The binder covered a patch of loops on UPF0235 protein DEO49_07915 from Sutterellaceae, where prolines, a glycine and a valine offered a largely nonpolar surface bordered by charged side chains.

Target sequence: MKNKPEKNLGSGDCRTTTTPAWLSQSEDGAFYVLVHAQPGAKKDRVSGEFNSRLKIALAAPPVDGKANAALQKFLSKRLGVAKSAVTLASGETMRDKRLRISGVTAEQLIGLLSGEP

Starting minibinder, 64 residues: SPENEAEEEAILALLSPEERRIFEVMAKPYMAWGYTPAEIYELFLELSPEEKRRIYEEYKHYLQ

Backbone model:
């Protein structure tokens, strides 16, 4: 066993981000991202964190899967992956959702999704 | 819930008849996703008149 992530061995540059509560990794190398969706916004954007979830505003209504599709499109475009790489794991009719995202690294997810506006 | 109904009624009393129709149409799908009337009202206040008209046309079937 080489190094454990909890050893905190950062003797060099300490600008690395900590793993956000909304991010975890599955055994197959994909990631789970916890989201608090806010449909009916003026624009799609990451608007911070809420209850340890990534808060995402969506310019789509909470009807007929439109908000879910907008969320998938927004994230796939922002991360540079195919729409099929972003799938809804749970929360189809709820604001609190769990997404499965593949084809990216943890650094890409954190860098692209956890920035404050 | 009785609290949501009272809150919605209070909000509707603040709106013109046209805005009331639009708000009622908007509120139904949002409340199904667990929004409170106050949360919906905050979103409603940020809408332009054009955006309110588009919401009404898109959502009007939720009253019937």
């Amino acid at each position: 066993m080489k190094n454990k992530p909890e050893k905190n061995l950062g003797s060099g540059d300490c600008r690395t981000t900590t793993t956000p509560a909304w991010l975890s990794q599955s055994e197959d190398g994909a990631f789970y991202v916890l989201v608090h969706a806010q449909p009916g916004a003026k624009k799609d954007r990451v608007s911070g964190e809420f209850n340890s979830r990534l808060k995402i505003a969506l310019a789509a209504p909470p009807v007929d899967g439109k908000a879910n599709a907008a969320l998938q499109k927004f994230l796939s475009k922002r991360l540079g992956v195919a729409k099929s790489a972003v799938t809804l794991a749970s929360g189809e009719t709820m604001r609190d959702k769990r997404l499965r995202i593949s084809g990216v690294t943890a650094e890409q997810l954190i860098g692209l999704l956890s920035g404050e506006p | 819930s009785p609290e949501n109904e009272a809150e919605e009624e209070a909000i509707l009393a603040l709106l013109s008849p046209e805005e009331r129709r639009i708000f009622e149409v908007m509120a139904k799908p949002y409340m199904a996703w667990g929004y409170t009337p106050a949360e919906i009202y905050e979103l409603f206040l940020e809408l332009s008149p054009e955006e309110k008209r588009r919401i009404y046309e898109e959502y009007k079937h939720y009253l019937q």

All structures and outcomes here were computed rather than measured, and real binding may differ.

On the binder's second helix, Pro29 and Tyr30 met the target's loops, while Trp33 nestled among target residues including Pro39, Pro62, Met94 and Arg95. The third and fourth helices supplied salt bridges. Each mutant was built on and compared with the template, meaning the best design so far, initially the starting sequence.

## Tyr62Met

The predicted effect of Tyr62Met on binding was neutral. On the fourth helix, methionine lay against target Val63 as tyrosine had, suggesting that either could supply this nonpolar contact. The template kept tyrosine.

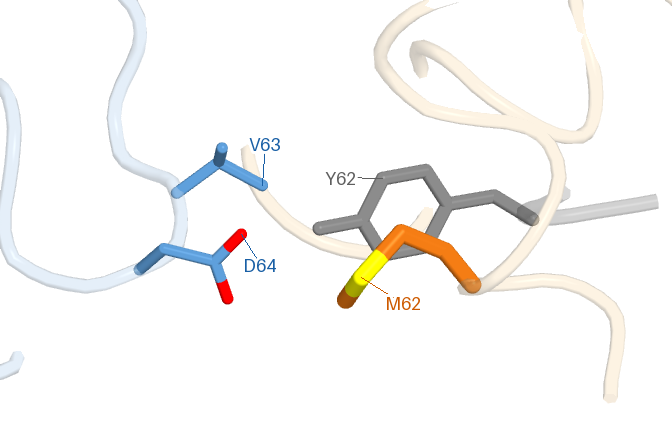
Tyr62Met near target Val63 and Asp64, with the old side chain gray, the new one orange and target residues blue. Here and below, any dashes link polar atoms that lie close in one sampled model; a bond that most other predictions lack is treated as absent in the text.

## Leu43Phe/Glu58Asn/Tyr59Gln

With Leu43Phe/Glu58Asn/Tyr59Gln, the binder was expected to bind less avidly. Leu43 had grazed target Pro39 and Gly40, Glu58 had paired with target Lys66, and Tyr59 had rested on target Pro61. The mutant could not be placed reliably. Losing the charge, losing the tyrosine ring or adding bulk could each have contributed.

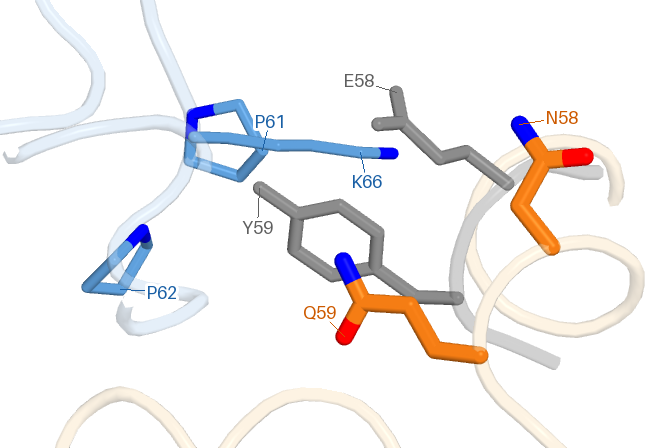
Tyr59Gln and Glu58Asn beside target Pro61, Pro62 and Lys66.

## Leu43Ala

The computed outcome for Leu43Ala, relative to the template, was a loss. This third-helix leucine had only brushed target Pro39 and Gly40, yet trimming it left the binding arrangement uncertain. Its bulk may have supported neighboring binder side chains.

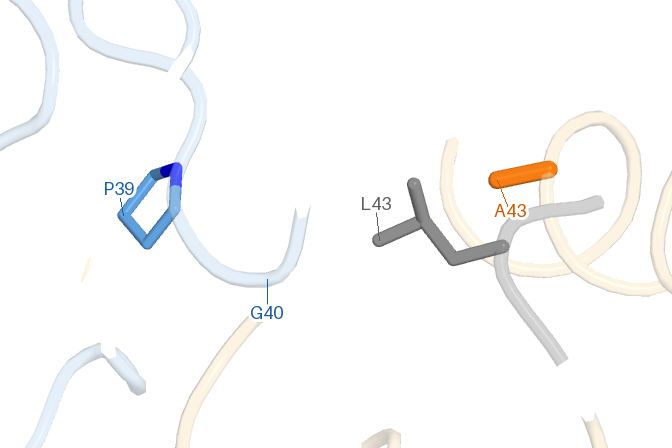
Leu43Ala beside target Pro39 and Gly40.

## Tyr35Asp

In the case of Tyr35Asp, predicted binding suffered. From the loop between the second and third helices, tyrosine had leaned on target Pro39 and Arg95. Aspartate gave no dependable complex, so any attraction to the arginine apparently failed to replace that packing.

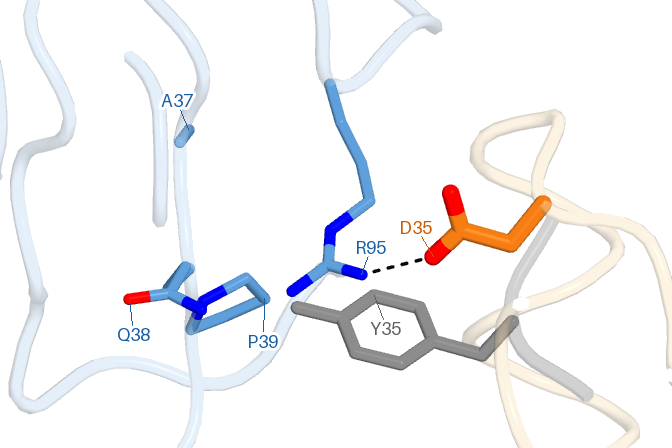
Tyr35Asp with target Ala37, Gln38, Pro39 and Arg95.

## Glu39Asp

The Glu39Asp mutant looked like a worse binder than the template in the prediction. Glu39, on the third helix, had formed a salt bridge with target Arg95. Aspartate kept the charge but gave no clear placement, perhaps because it was one carbon shorter.

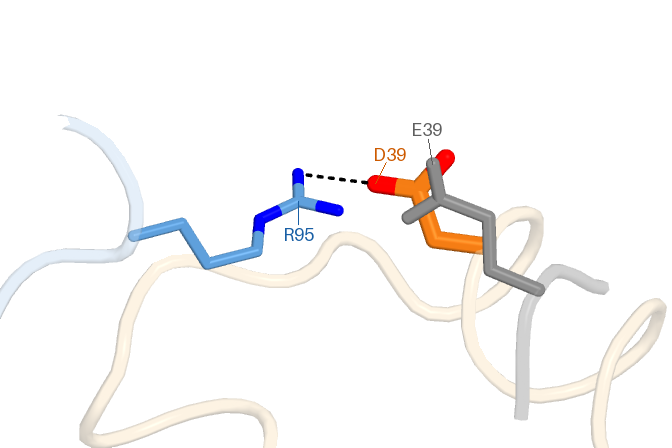
Glu39Asp beside target Arg95.

## Tyr30Met

Tyr30Met was predicted to impair binding. Tyrosine had covered target Pro39, Gly40 and Pro62 and hydrogen-bonded to the glycine's backbone. The mutant's position was unresolved, plausibly because flexible methionine offered neither a hydroxyl nor a flat face for the prolines.

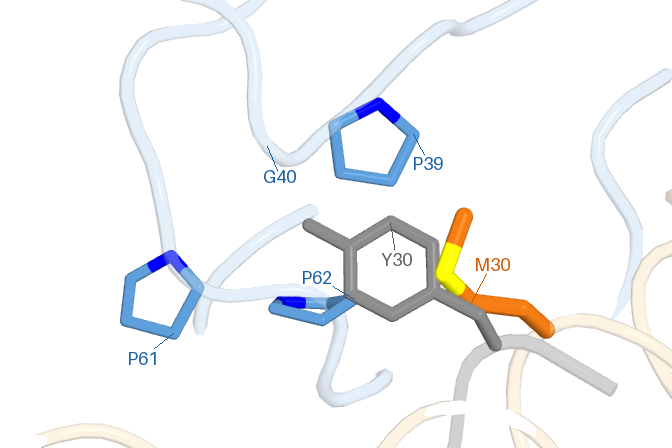
Tyr30Met among target Pro39, Gly40, Pro61 and Pro62.

## Tyr35Trp

The modelled effect of Tyr35Trp on binding was unfavorable. Tyrosine's fit against target Pro39 and Arg95 gave way to an uncertain interface. Aromatic character alone seemed insufficient, and the larger ring may have been hard to accommodate.

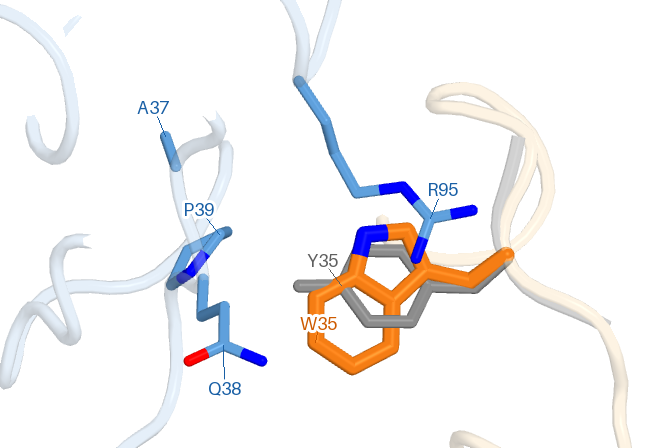
Tyr35Trp overlaid on the template's pose, near target Pro39 and Arg95.

## Tyr35Glu

With Tyr35Glu, the binder was expected to hold the target less tightly. No trustworthy arrangement replaced tyrosine's contacts with target Pro39 and Arg95. Both acids had now fared poorly, suggesting that aspartate's short reach was not the whole problem.

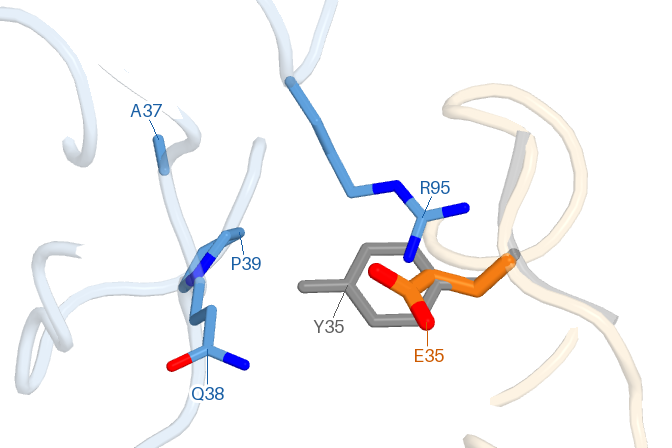
Tyr35Glu overlaid on the template's pose, near target Pro39 and Arg95.

## Tyr30Glu/Leu43Ile/Glu51Asp

The predicted outcome for Tyr30Glu/Leu43Ile/Glu51Asp was a loss against the template. Leu43 had lightly touched target Pro39 and Gly40, and fourth-helix Glu51 had skimmed target Lys42. The mutant had no convincing placement. Replacing the well-packed Tyr30 ring with a charge was a likely cause, though it was not tested alone.

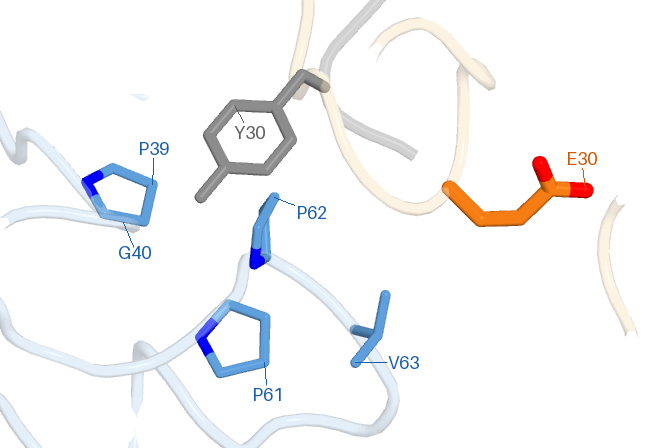
Tyr30Glu overlaid on the template's pose, near target Pro39, Gly40 and Pro62.

## Glu39Trp

As for Glu39Trp, computed binding suffered. Tryptophan could not reproduce the salt bridge to target Arg95, and the complex became poorly defined. Together with the aspartate result, this suggested that both charge and reach mattered.

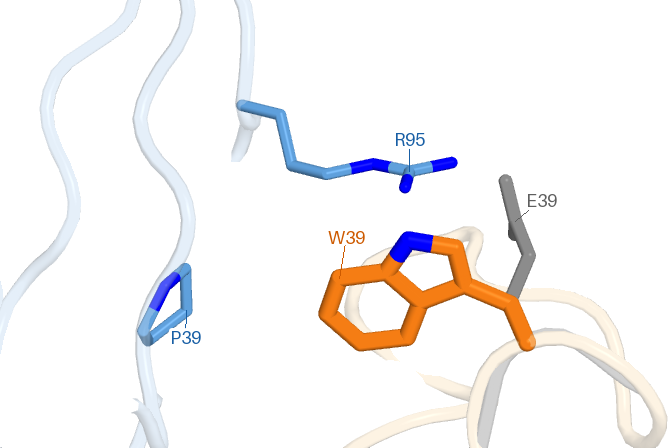
Glu39Trp overlaid on the template's pose, near target Pro39 and Arg95.

## Pro29Ile

The Pro29Ile mutant looked like a far better binder than the template in the prediction. Isoleucine contacted target Val63, as proline had. Elsewhere, binder Glu51 gained a salt bridge to target Lys42, and binder Tyr62 a hydrogen bond to target Asp64. The branched side chain may have suited the valine better, or restoring a backbone amide hydrogen may have steadied the second helix. This mutant became the template.

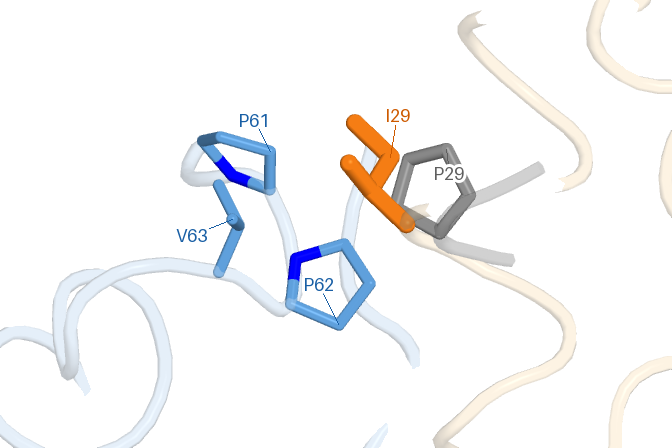
Pro29Ile beside target Pro61, Pro62 and Val63.

## Tyr35Leu

Tyr35Leu was predicted to weaken binding. In the new template, tyrosine had hydrogen-bonded to the backbone of target Pro39 and lain against target Arg95. Leucine touched both but lacked the hydroxyl, and binder Gly34 lost its backbone hydrogen bond to that arginine. These polar losses probably explained the decline.

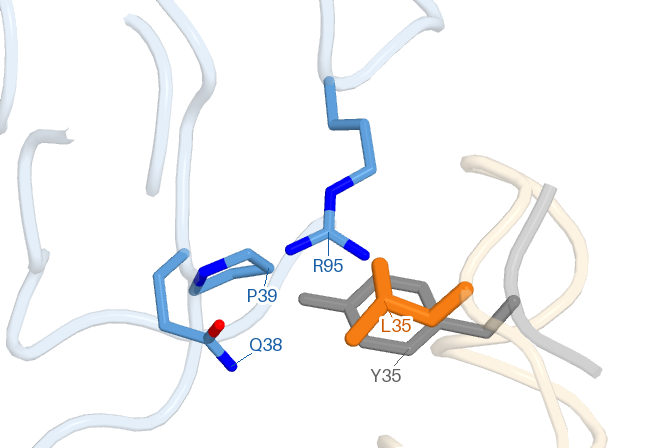
Tyr35Leu beside target Gln38, Pro39 and Arg95.

## Glu39Lys

The computed effect of Glu39Lys on binding was strongly unfavorable. A positive side chain replaced the acidic partner of target Arg95, and no reliable complex emerged. Turning attraction into repulsion was the likely reason.

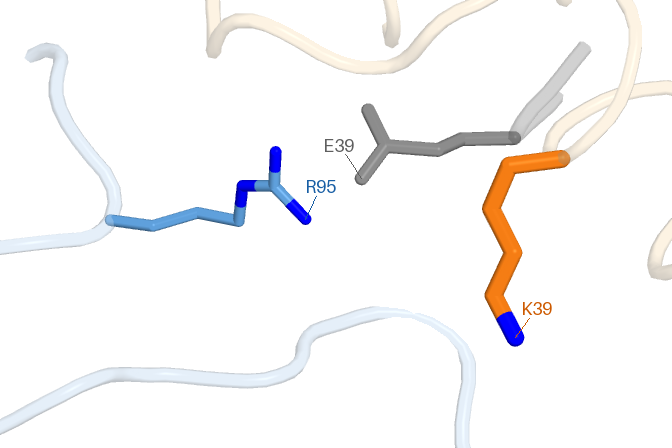
Glu39Lys beside target Arg95.

## Tyr35Leu/Leu47Lys/Ile55Tyr

With Tyr35Leu/Leu47Lys/Ile55Tyr, the binder was expected to bind much as before. Leu35 again met target Pro39 and Arg95, and the same hydrogen bonds disappeared. Loop position 47 made no lasting target contact before or after, while Tyr55 on the fourth helix newly grazed target Pro61. Binder Ile29 gained packing against target Pro62, and binder Tyr30 against target Pro61, possibly offsetting the cost of Tyr35Leu. The template stayed unchanged.

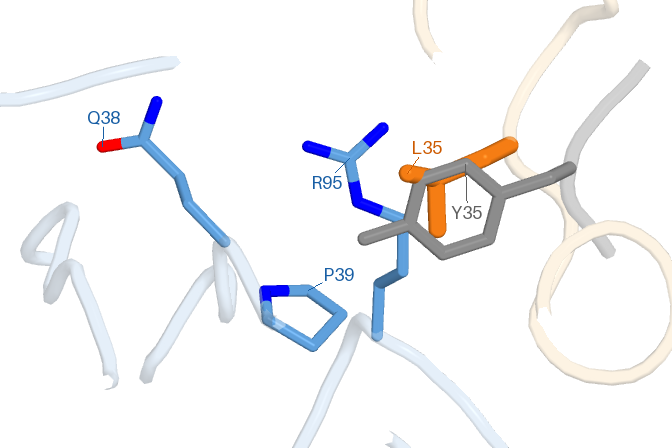
Tyr35Leu in the triple mutant, with target Gln38, Pro39 and Arg95.

## Tyr59Ser

The modelled outcome for Tyr59Ser was a large loss against the template. The fourth-helix tyrosine had spanned target Pro61 and Val63, whereas serine kept no consistent contact. It was presumably too small and polar to cover this patch.

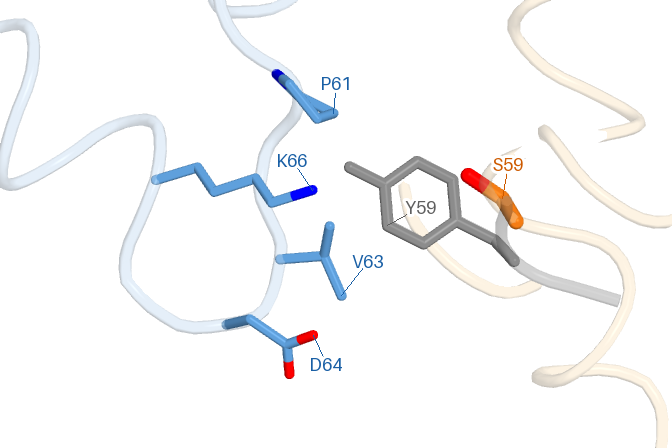
Tyr59Ser with target Pro61, Val63, Asp64 and Lys66.

## Tyr35Leu/Leu43Ile/Leu47Lys

In the case of Tyr35Leu/Leu43Ile/Leu47Lys, predicted binding improved. Ile43 settled against target Gly40, which leucine had only brushed. Lys47 hydrogen-bonded to that glycine's backbone, where Leu47 had made no steady contact. Leu35 lay against target Pro39 and Arg95, and binder Tyr30 added contact with target Pro61.

Closer engagement of the glycine may have outweighed losing the hydrogen bonds from binder Tyr35 and Gly34 and the salt bridge from binder Glu51 to target Lys42. No single mutation could be credited, and all three entered the template.

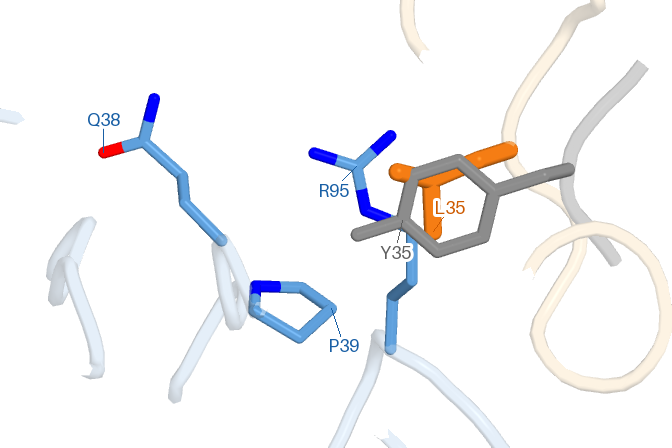
Tyr35Leu in this combination, beside target Gln38, Pro39 and Arg95.

## Tyr30Asn/Ile43Val/Glu46Leu

The Tyr30Asn/Ile43Val/Glu46Leu mutant looked like a far worse binder than the template in the prediction. Tyr30 had covered target Pro39, Gly40, Pro61 and Pro62, Ile43 had met the same glycine, and third-helix Glu46 had just reached target Lys42. The mutant could not be positioned with confidence. Losing the ring was a plausible cause, although the other mutations may have contributed.

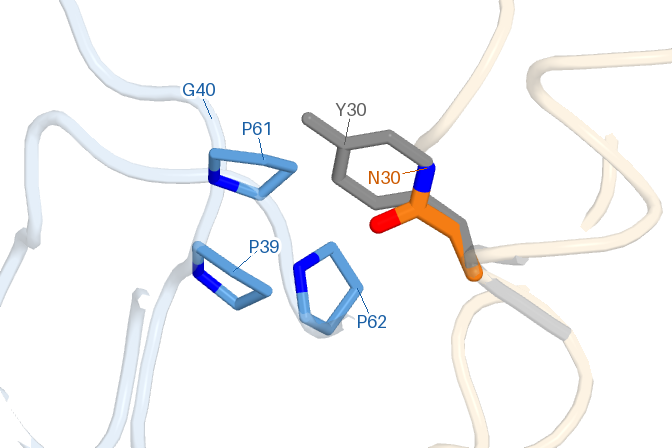
Tyr30Asn overlaid on the template's pose, among target Pro39, Gly40, Pro61 and Pro62.

## The resulting design

The best design carried Pro29Ile/Tyr35Leu/Leu43Ile/Leu47Lys. It was predicted to bind far better than the start, with a confidently modelled interface.

Final sequence: SPENEAEEEAILALLSPEERRIFEVMAKIYMAWGLTPAEIYEIFLEKSPEEKRRIYEEYKHYLQ

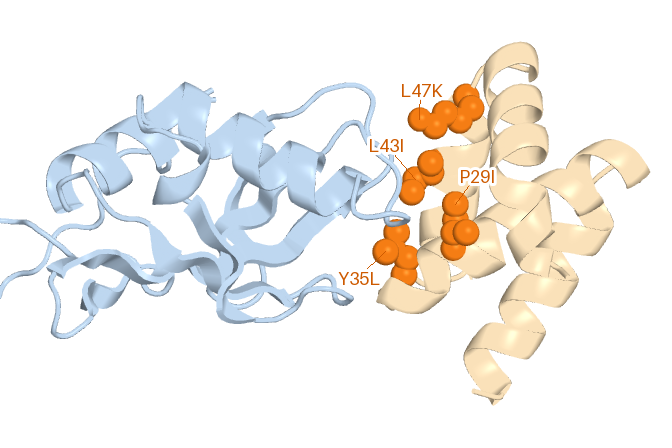
The final complex, with the target pale blue, the binder pale orange and side chains changed from the start as orange spheres.

The predictions favored aromatic rings at binder positions 30 and 59 over the target's proline-rich loops. Binder Trp33 also made broad contact, although it was never varied. Isoleucine at binder position 29, beside target Val63, gave the only gain traced to a single mutation.

At the charged border, the predictions favored binder Glu39 opposite target Arg95. Binder Glu58 paired with target Lys66 but was never tested alone. Binder Leu35, Ile43 and Lys47 were favored as a set around target Pro39 and Gly40, whereas every lone replacement of binder Tyr35 did worse. The changes to avoid in the binder were removing the rings at 30 or 59, cutting position 43 down to alanine, and shortening, neutralizing or reversing the acid at 39.